# Designing a minibinder against a NikR nickel-binding domain protein

The target is the transcription factor NikR nickel binding C-terminal domain-containing protein from Fervidicoccus.

Target sequence: MYVAQMKWKTSEGNVAGALLIHYNHEVRGLEEKLTDTQHDFLDVIVSSLHVHLTKEECMLVVVVKGDVKRIRELVDEISKLRGIKSWQFSSVNLVT

Starting binder: SPIRVDVYIDGDTAVLGFNDGRIREATVTWPDRNTLRLDARLVRPGPDPADDEIVIQIRLPPQ

Folding the sequences together gives this model.
Amino acid sequence: MYVAQMKWKTSEGNVAGALLIHYNHEVRGLEEKLTDTQHDFLDVIVSSLHVHLTKEECMLVVVVKGDVKRIRELVDEISKLRGIKSWQFSSVNLVT
Amino acid sequence: SPIRVDVYIDGDTAVLGFNDGRIREATVTWPDRNTLRLDARLVRPGPDPADDEIVIQIRLPPQ
């Protein structure tokens, strides 16, 4: 498992990026918690892509844009969930 | 509201369900070990042909 420790480029202002989450689909309650968390952060979520790779493995891509403090909160909430295999946040070059 | 897409991969094909009800079928390729590529098109053509096809490419973290 890759332990992701992010060094945020800024502490203030607006950022854009993508949160990539690899997890086990069969962990009871995890998908519901991921959905509930996204619902709490709709203010910074542009889109999400939920990929069912196999029966057991899913990948969730959450495209975000907004206040960096809110996006940090989203990442913190996700990182606490049991059953997450790995996660990564990276800048996404979005054509706007 | 955010765009949500559910992707169901079965071998080298996939079905993409969009939260507005649109459905796309895709071919699945792996350009390299850490890159997933989906070449998708609408199952039922829409009013704008430029929207029928999309490419989604995702770079996974190295393991």

All structures and effects on binding here are computed, so they are plausible estimates rather than measurements.

## Strands 1 and 5

Q: What does I9V+E53R+L60I do? Binder Ile9 rests on target Val51 and makes a backbone hydrogen bond with His52. Binder Glu53 has no stable contact, and Leu60 touches target Met59.

A: The variant is a far better predicted binder and becomes the current lead. Val9 keeps the backbone bond and now lies against target His52 and Leu53. Ile60 stays on target Met59, and Arg53 finds no partner. Binder Pro61 gains a backbone hydrogen bond to target Ser86 and contact with Trp87. The tail may sit better, though no single replacement can take the credit.

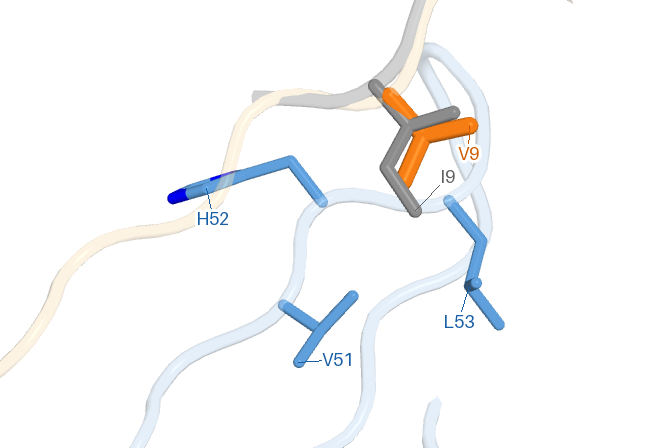
I9V, with the old side chain gray, the new one orange, and target Val51, His52 and Leu53 blue. In every panel, a dashed line is a polar contact in that particular model; the discussion ignores those that don't recur across predictions.

Q: How does I3P+V5I+Y8F fare? Binder Ile3 pairs backbones with target Val46 and Ser48, Val5 pairs with target Ser48 and His50 while touching Leu49, and Tyr8 leans on target His52.

A: It is predicted to bind far worse, with no reliable placement on the target. Proline lacks the amide hydrogen used in strand pairing, making it the likeliest suspect.

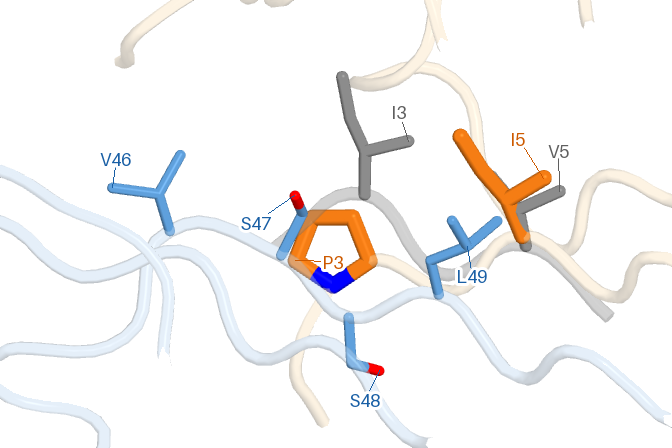
I3P and V5I beside target Val46, Ser47, Ser48 and Leu49.

Q: What about Y8T+I58L+R59I? Binder Tyr8 meets target His52, Ile58 sits against target Leu49, Met59 and Val61, and Arg59 grazes target Leu20 and Gln88.

A: This combination underperforms badly in silico, and its position is uncertain. Losing the ring or reshaping residue 58 could spoil the packing, but the effects cannot be separated.

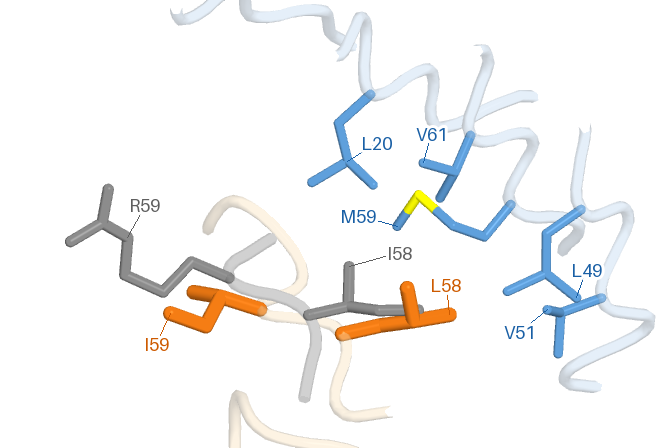
I58L and R59I near target Leu20, Leu49, Met59 and Val61.

Q: What happens with V7Y? Binder Val7 contacts target Leu49 and Val51, and its backbone pairs with His50 and His52.

A: The replacement is predicted to weaken binding greatly. No dependable complex emerges, probably because tyrosine is too bulky to fit while the strands stay paired.

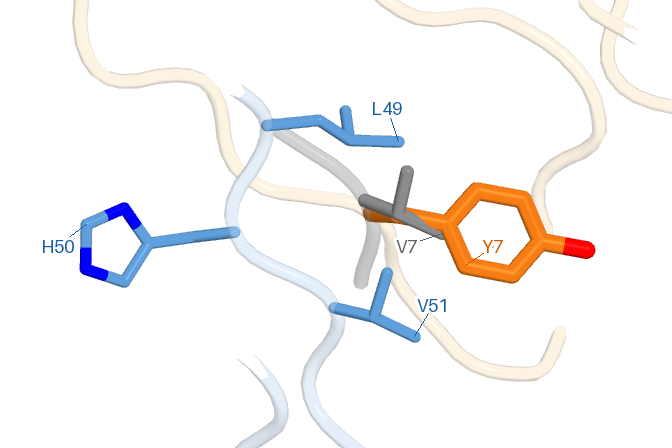
V7Y beside target Leu49, His50 and Val51.

Q: And R4F, where binder Arg4 only brushes target Ser48?

A: The variant is predicted to bind better and takes over as the current lead. Phe4 settles against target Leu42 and Ser48, while target Leu49 trades contact with binder Val7 and Ile58 for Ile56. The ring probably covers nonpolar surface that arginine leaves exposed.

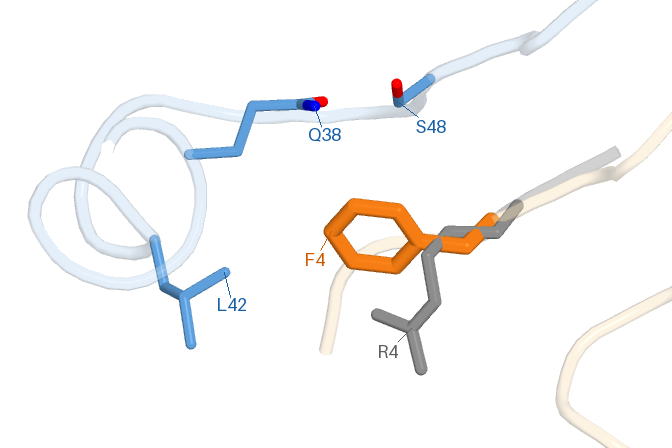
R4F with target Gln38, Leu42 and Ser48.

Q: What does R59W do? Binder Arg59, on strand 5, lies just within reach of target Leu20.

A: It gives a poorer predicted binder. Trp59 also only skims that leucine, so the contacts do not explain the decline.

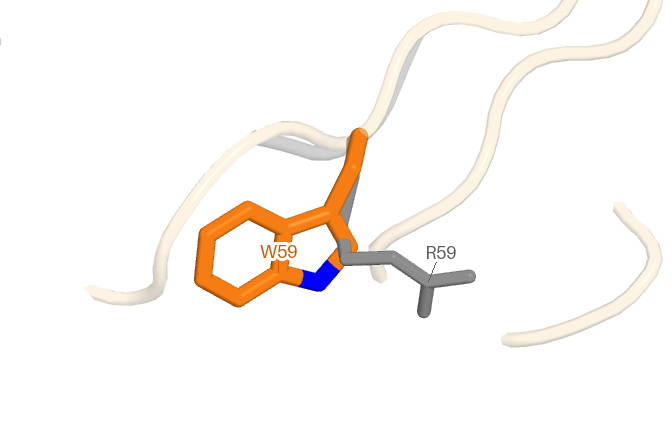
R59W, with no target residue close enough to be drawn.

## The ends of strand 1 and nearby packing

Q: How does F4L+V9D+I60G compare? Binder Phe4 covers target Leu42 and Ser48, Val9 bonds to the backbone of target His52 and touches Leu53, and Ile60 meets target Met59.

A: Predicted binding is far worse, with no trustworthy bound structure. Each replacement removes nonpolar surface, and aspartate brings charge near a leucine, so any of them could contribute.

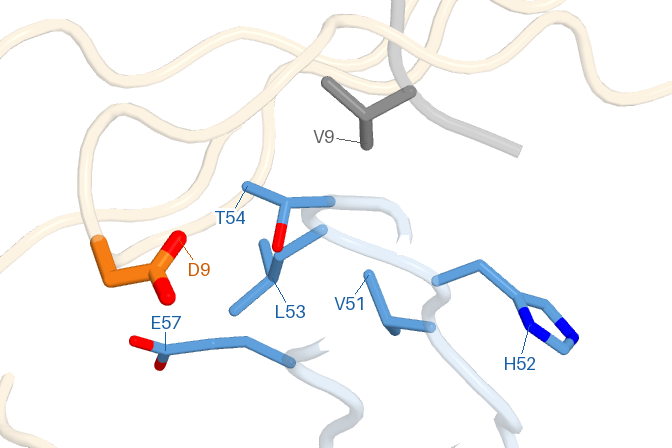
V9D laid onto the earlier design's pose, near target Val51, His52, Leu53 and Glu57.

Q: What of P2G+V9E+I60T? Binder Pro2 rests on target Leu42 and Ile45, Val9 engages target His52 and Leu53, and Ile60 touches target Met59.

A: This is a much poorer predicted binder that cannot be placed with confidence. A looser N-terminus and polar groups at hydrophobic contacts are plausible causes.

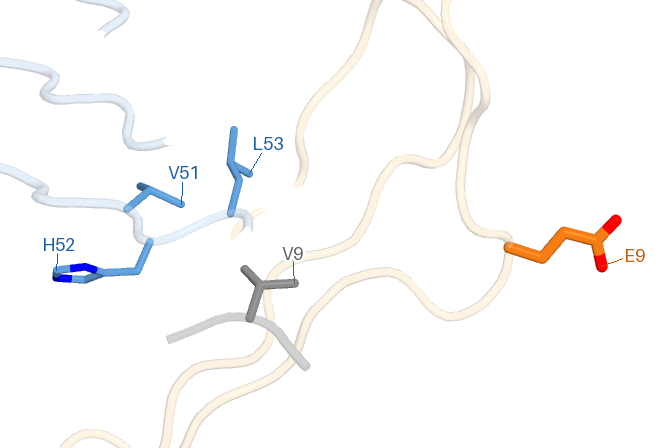
V9E laid onto the earlier design's pose, beside target Val51, His52 and Leu53.

Q: What follows from L36I? Binder Leu36, on strand 4, lightly touches target Val51, Leu53 and Met59.

A: The variant outperforms the current lead in silico and replaces it. Ile36 merely grazes target Leu53, so contacts do not account for the gain. Its beta-branched side chain may stabilize the binder's own strand.

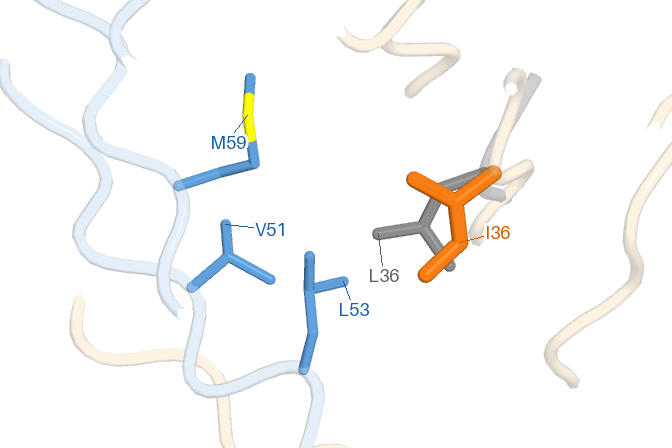
L36I near target Val51, Leu53 and Met59.

## The two ends of the binder chain

Q: What does I60L do? Binder Ile60 now lies against target His22 and Met59.

A: Restoring leucine is predicted to weaken binding. Leu60 keeps only target Met59. Binder Pro61 loses its hydrogen bond and packing with target Ser86, and binder Gln63 leaves target Lys85. This suggests that isoleucine's shape positions the tail.

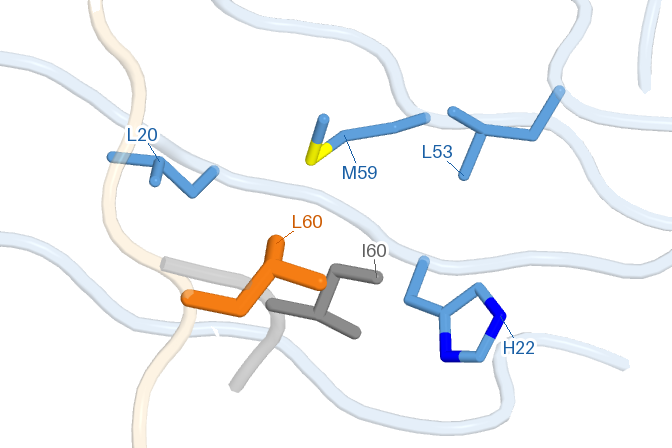
I60L among target Leu20, His22, Leu53 and Met59.

Q: How does I3P fare alone? Binder Ile3 forms backbone hydrogen bonds with target Val46 and Ser48.

A: It underperforms severely in silico and yields no convincing complex. Proline, presumably by interrupting strand pairing, is enough to explain the earlier I3P+V5I+Y8F result, though the other two replacements remain untested alone.

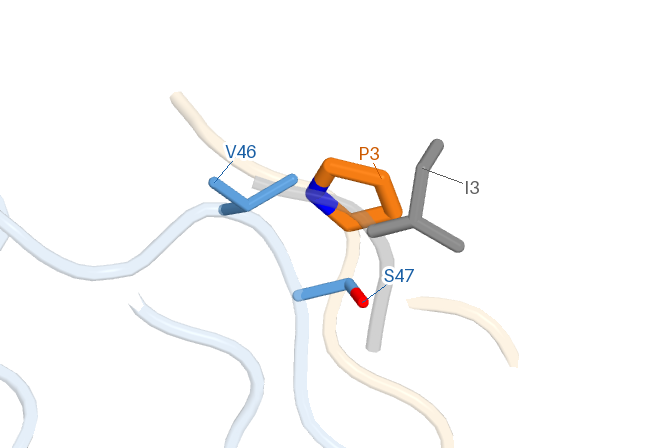
I3P beside target Val46 and Ser47.

Q: What about I58Y? In the current lead, binder Ile58 contacts target Val61.

A: The variant is predicted to bind worse. Tyr58 reaches target Leu20 and Met59 as well as Val61, but binder Trp30 loses touch with target Leu53. The ring may push neighboring surfaces apart, so a wider reach need not mean a better fit.

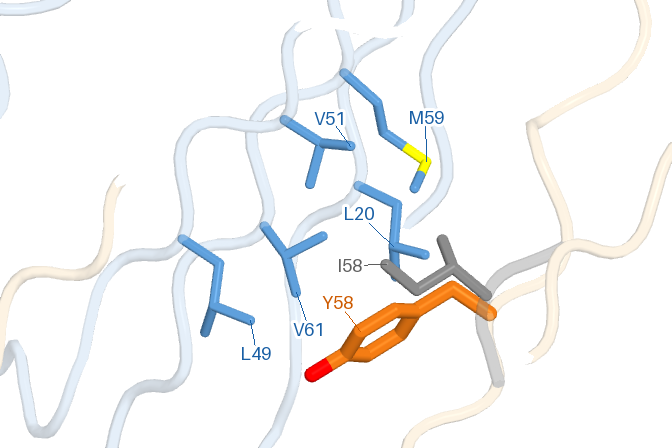
I58Y among target Leu20, Leu49, Met59 and Val61.

## The sheet and its loops

Q: What is the effect of Y8W+G17Y+D32S? Binder Tyr8 leans on target His52, while Gly17 and Asp32 have no lasting target contact.

A: Predicted binding is essentially unchanged, and the current lead stays. Trp8 still meets target His52, suggesting that either ring serves. Tyr17 and Ser32 do not engage the target, and binder Trp30 loses target Leu53.

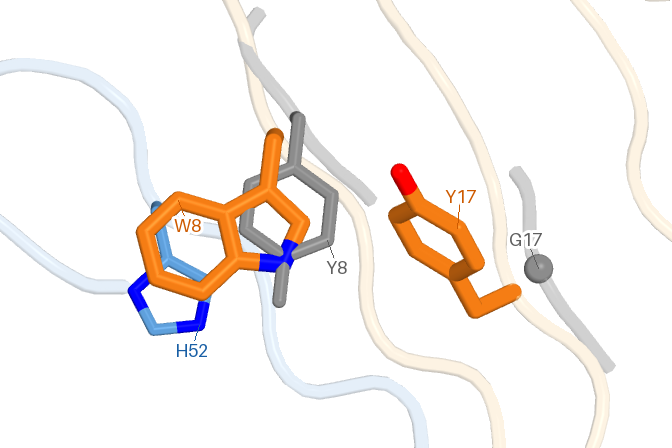
Y8W and G17Y, shown with target His52.

Q: And G17Y+F18W+D51P? Binder Gly17 and Phe18 lie on strand 2 and Asp51 in a loop, none in steady contact with the target.

A: This is a better predicted binder, and it becomes the current lead. The new residues also stay off the interface, so contacts offer no explanation. Together they may firm up the binder's fold.

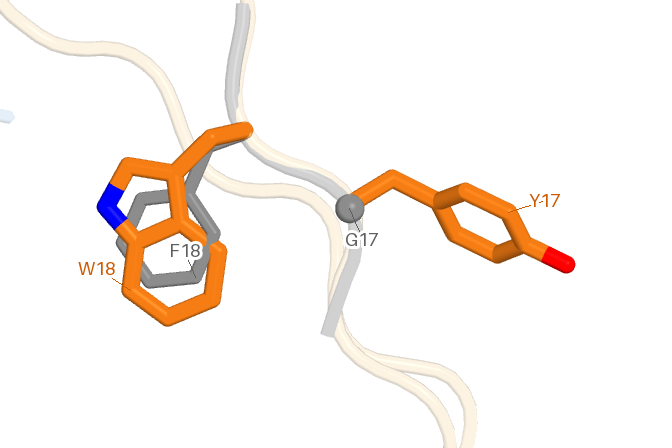
G17Y and F18W, with no target residue near enough to be drawn.

Q: What does D6Y do? Binder Asp6, on strand 1, has only glancing contact with target His50 and His52.

A: It is predicted to weaken binding sharply, even though Tyr6 lies against target His50. Asp6 hydrogen-bonds to that histidine in the starting design, so a small acidic group may suit this spot better than a bulky ring.

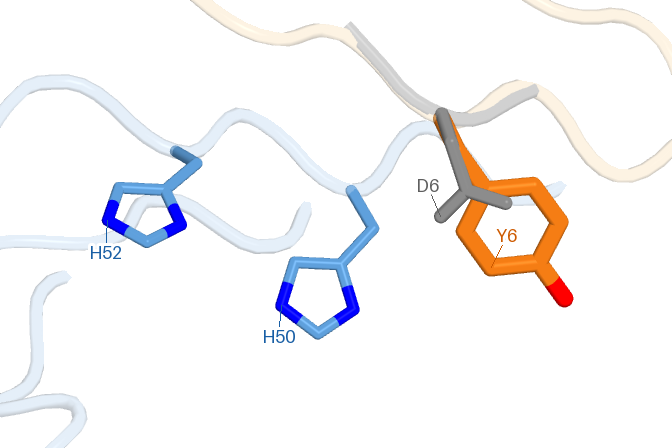
D6Y beside target His50 and His52.

Q: How does I60R fare? Binder Ile60, in the tail, rests on target His22 and Met59.

A: The variant is a far poorer predicted binder. Arg60 keeps both contacts and adds a salt bridge to target Glu57. Binder Ile58 gains target Leu49 and Pro61 gains target His22, while Gln63 loses target Lys85. The salt bridge probably cannot repay the cost of putting a flexible, charged chain in a largely nonpolar site.

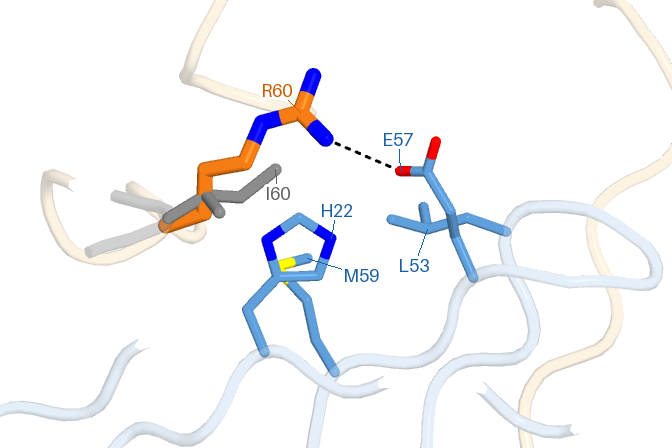
I60R with target His22, Leu53, Glu57 and Met59.

## The whole interface

The best design overall carries R4F+I9V+G17Y+F18W+L36I+D51P+E53R+L60I. It is predicted to bind far better than the start, through a confidently modelled interface.

Final binder: SPIFVDVYVDGDTAVLYWNDGRIREATVTWPDRNTIRLDARLVRPGPDPAPDRIVIQIRIPPQ

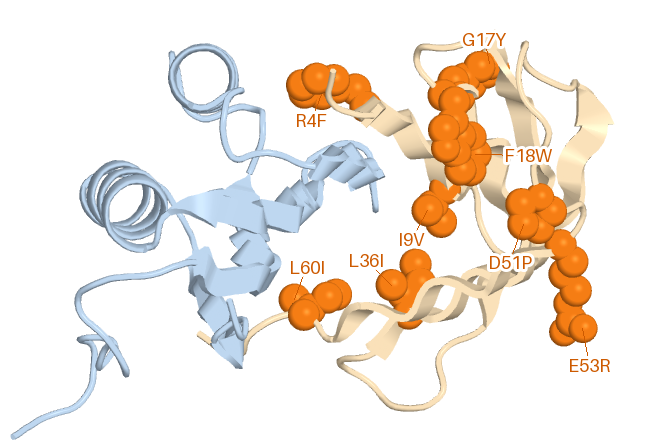
The final complex, with the target pale blue, the binder pale orange, and side chains that differ from the start as orange spheres.

The predictions favor a binder that extends the target's sheet, pairing the backbones of binder residues 3, 5, 7 and 9 with target Val46, Ser48, His50 and His52. Compact valines at binder positions 5, 7 and 9 suit target Leu49, Val51 and Leu53. Between them, a small acidic residue appears to suit position 6, and an aromatic ring at 8 covers target His52. Phenylalanine at binder position 4 adds packing on target Leu42.

Elsewhere, the predictions favor isoleucine at binder positions 36, 58 and 60. Ile58 meets target Val61, and Ile60 meets target His22 and Met59, apparently holding binder Pro61 against target Ser86, Trp87 and Gln88. Replacements outside the interface can also help.

In the binder, the predictions argue against proline at 3, tyrosine at 6, 7 or 58, tryptophan at 59, and leucine or arginine at 60. Acidic residues at 9 and glycine or threonine at 60 also look unfavorable, though they appear only alongside other replacements.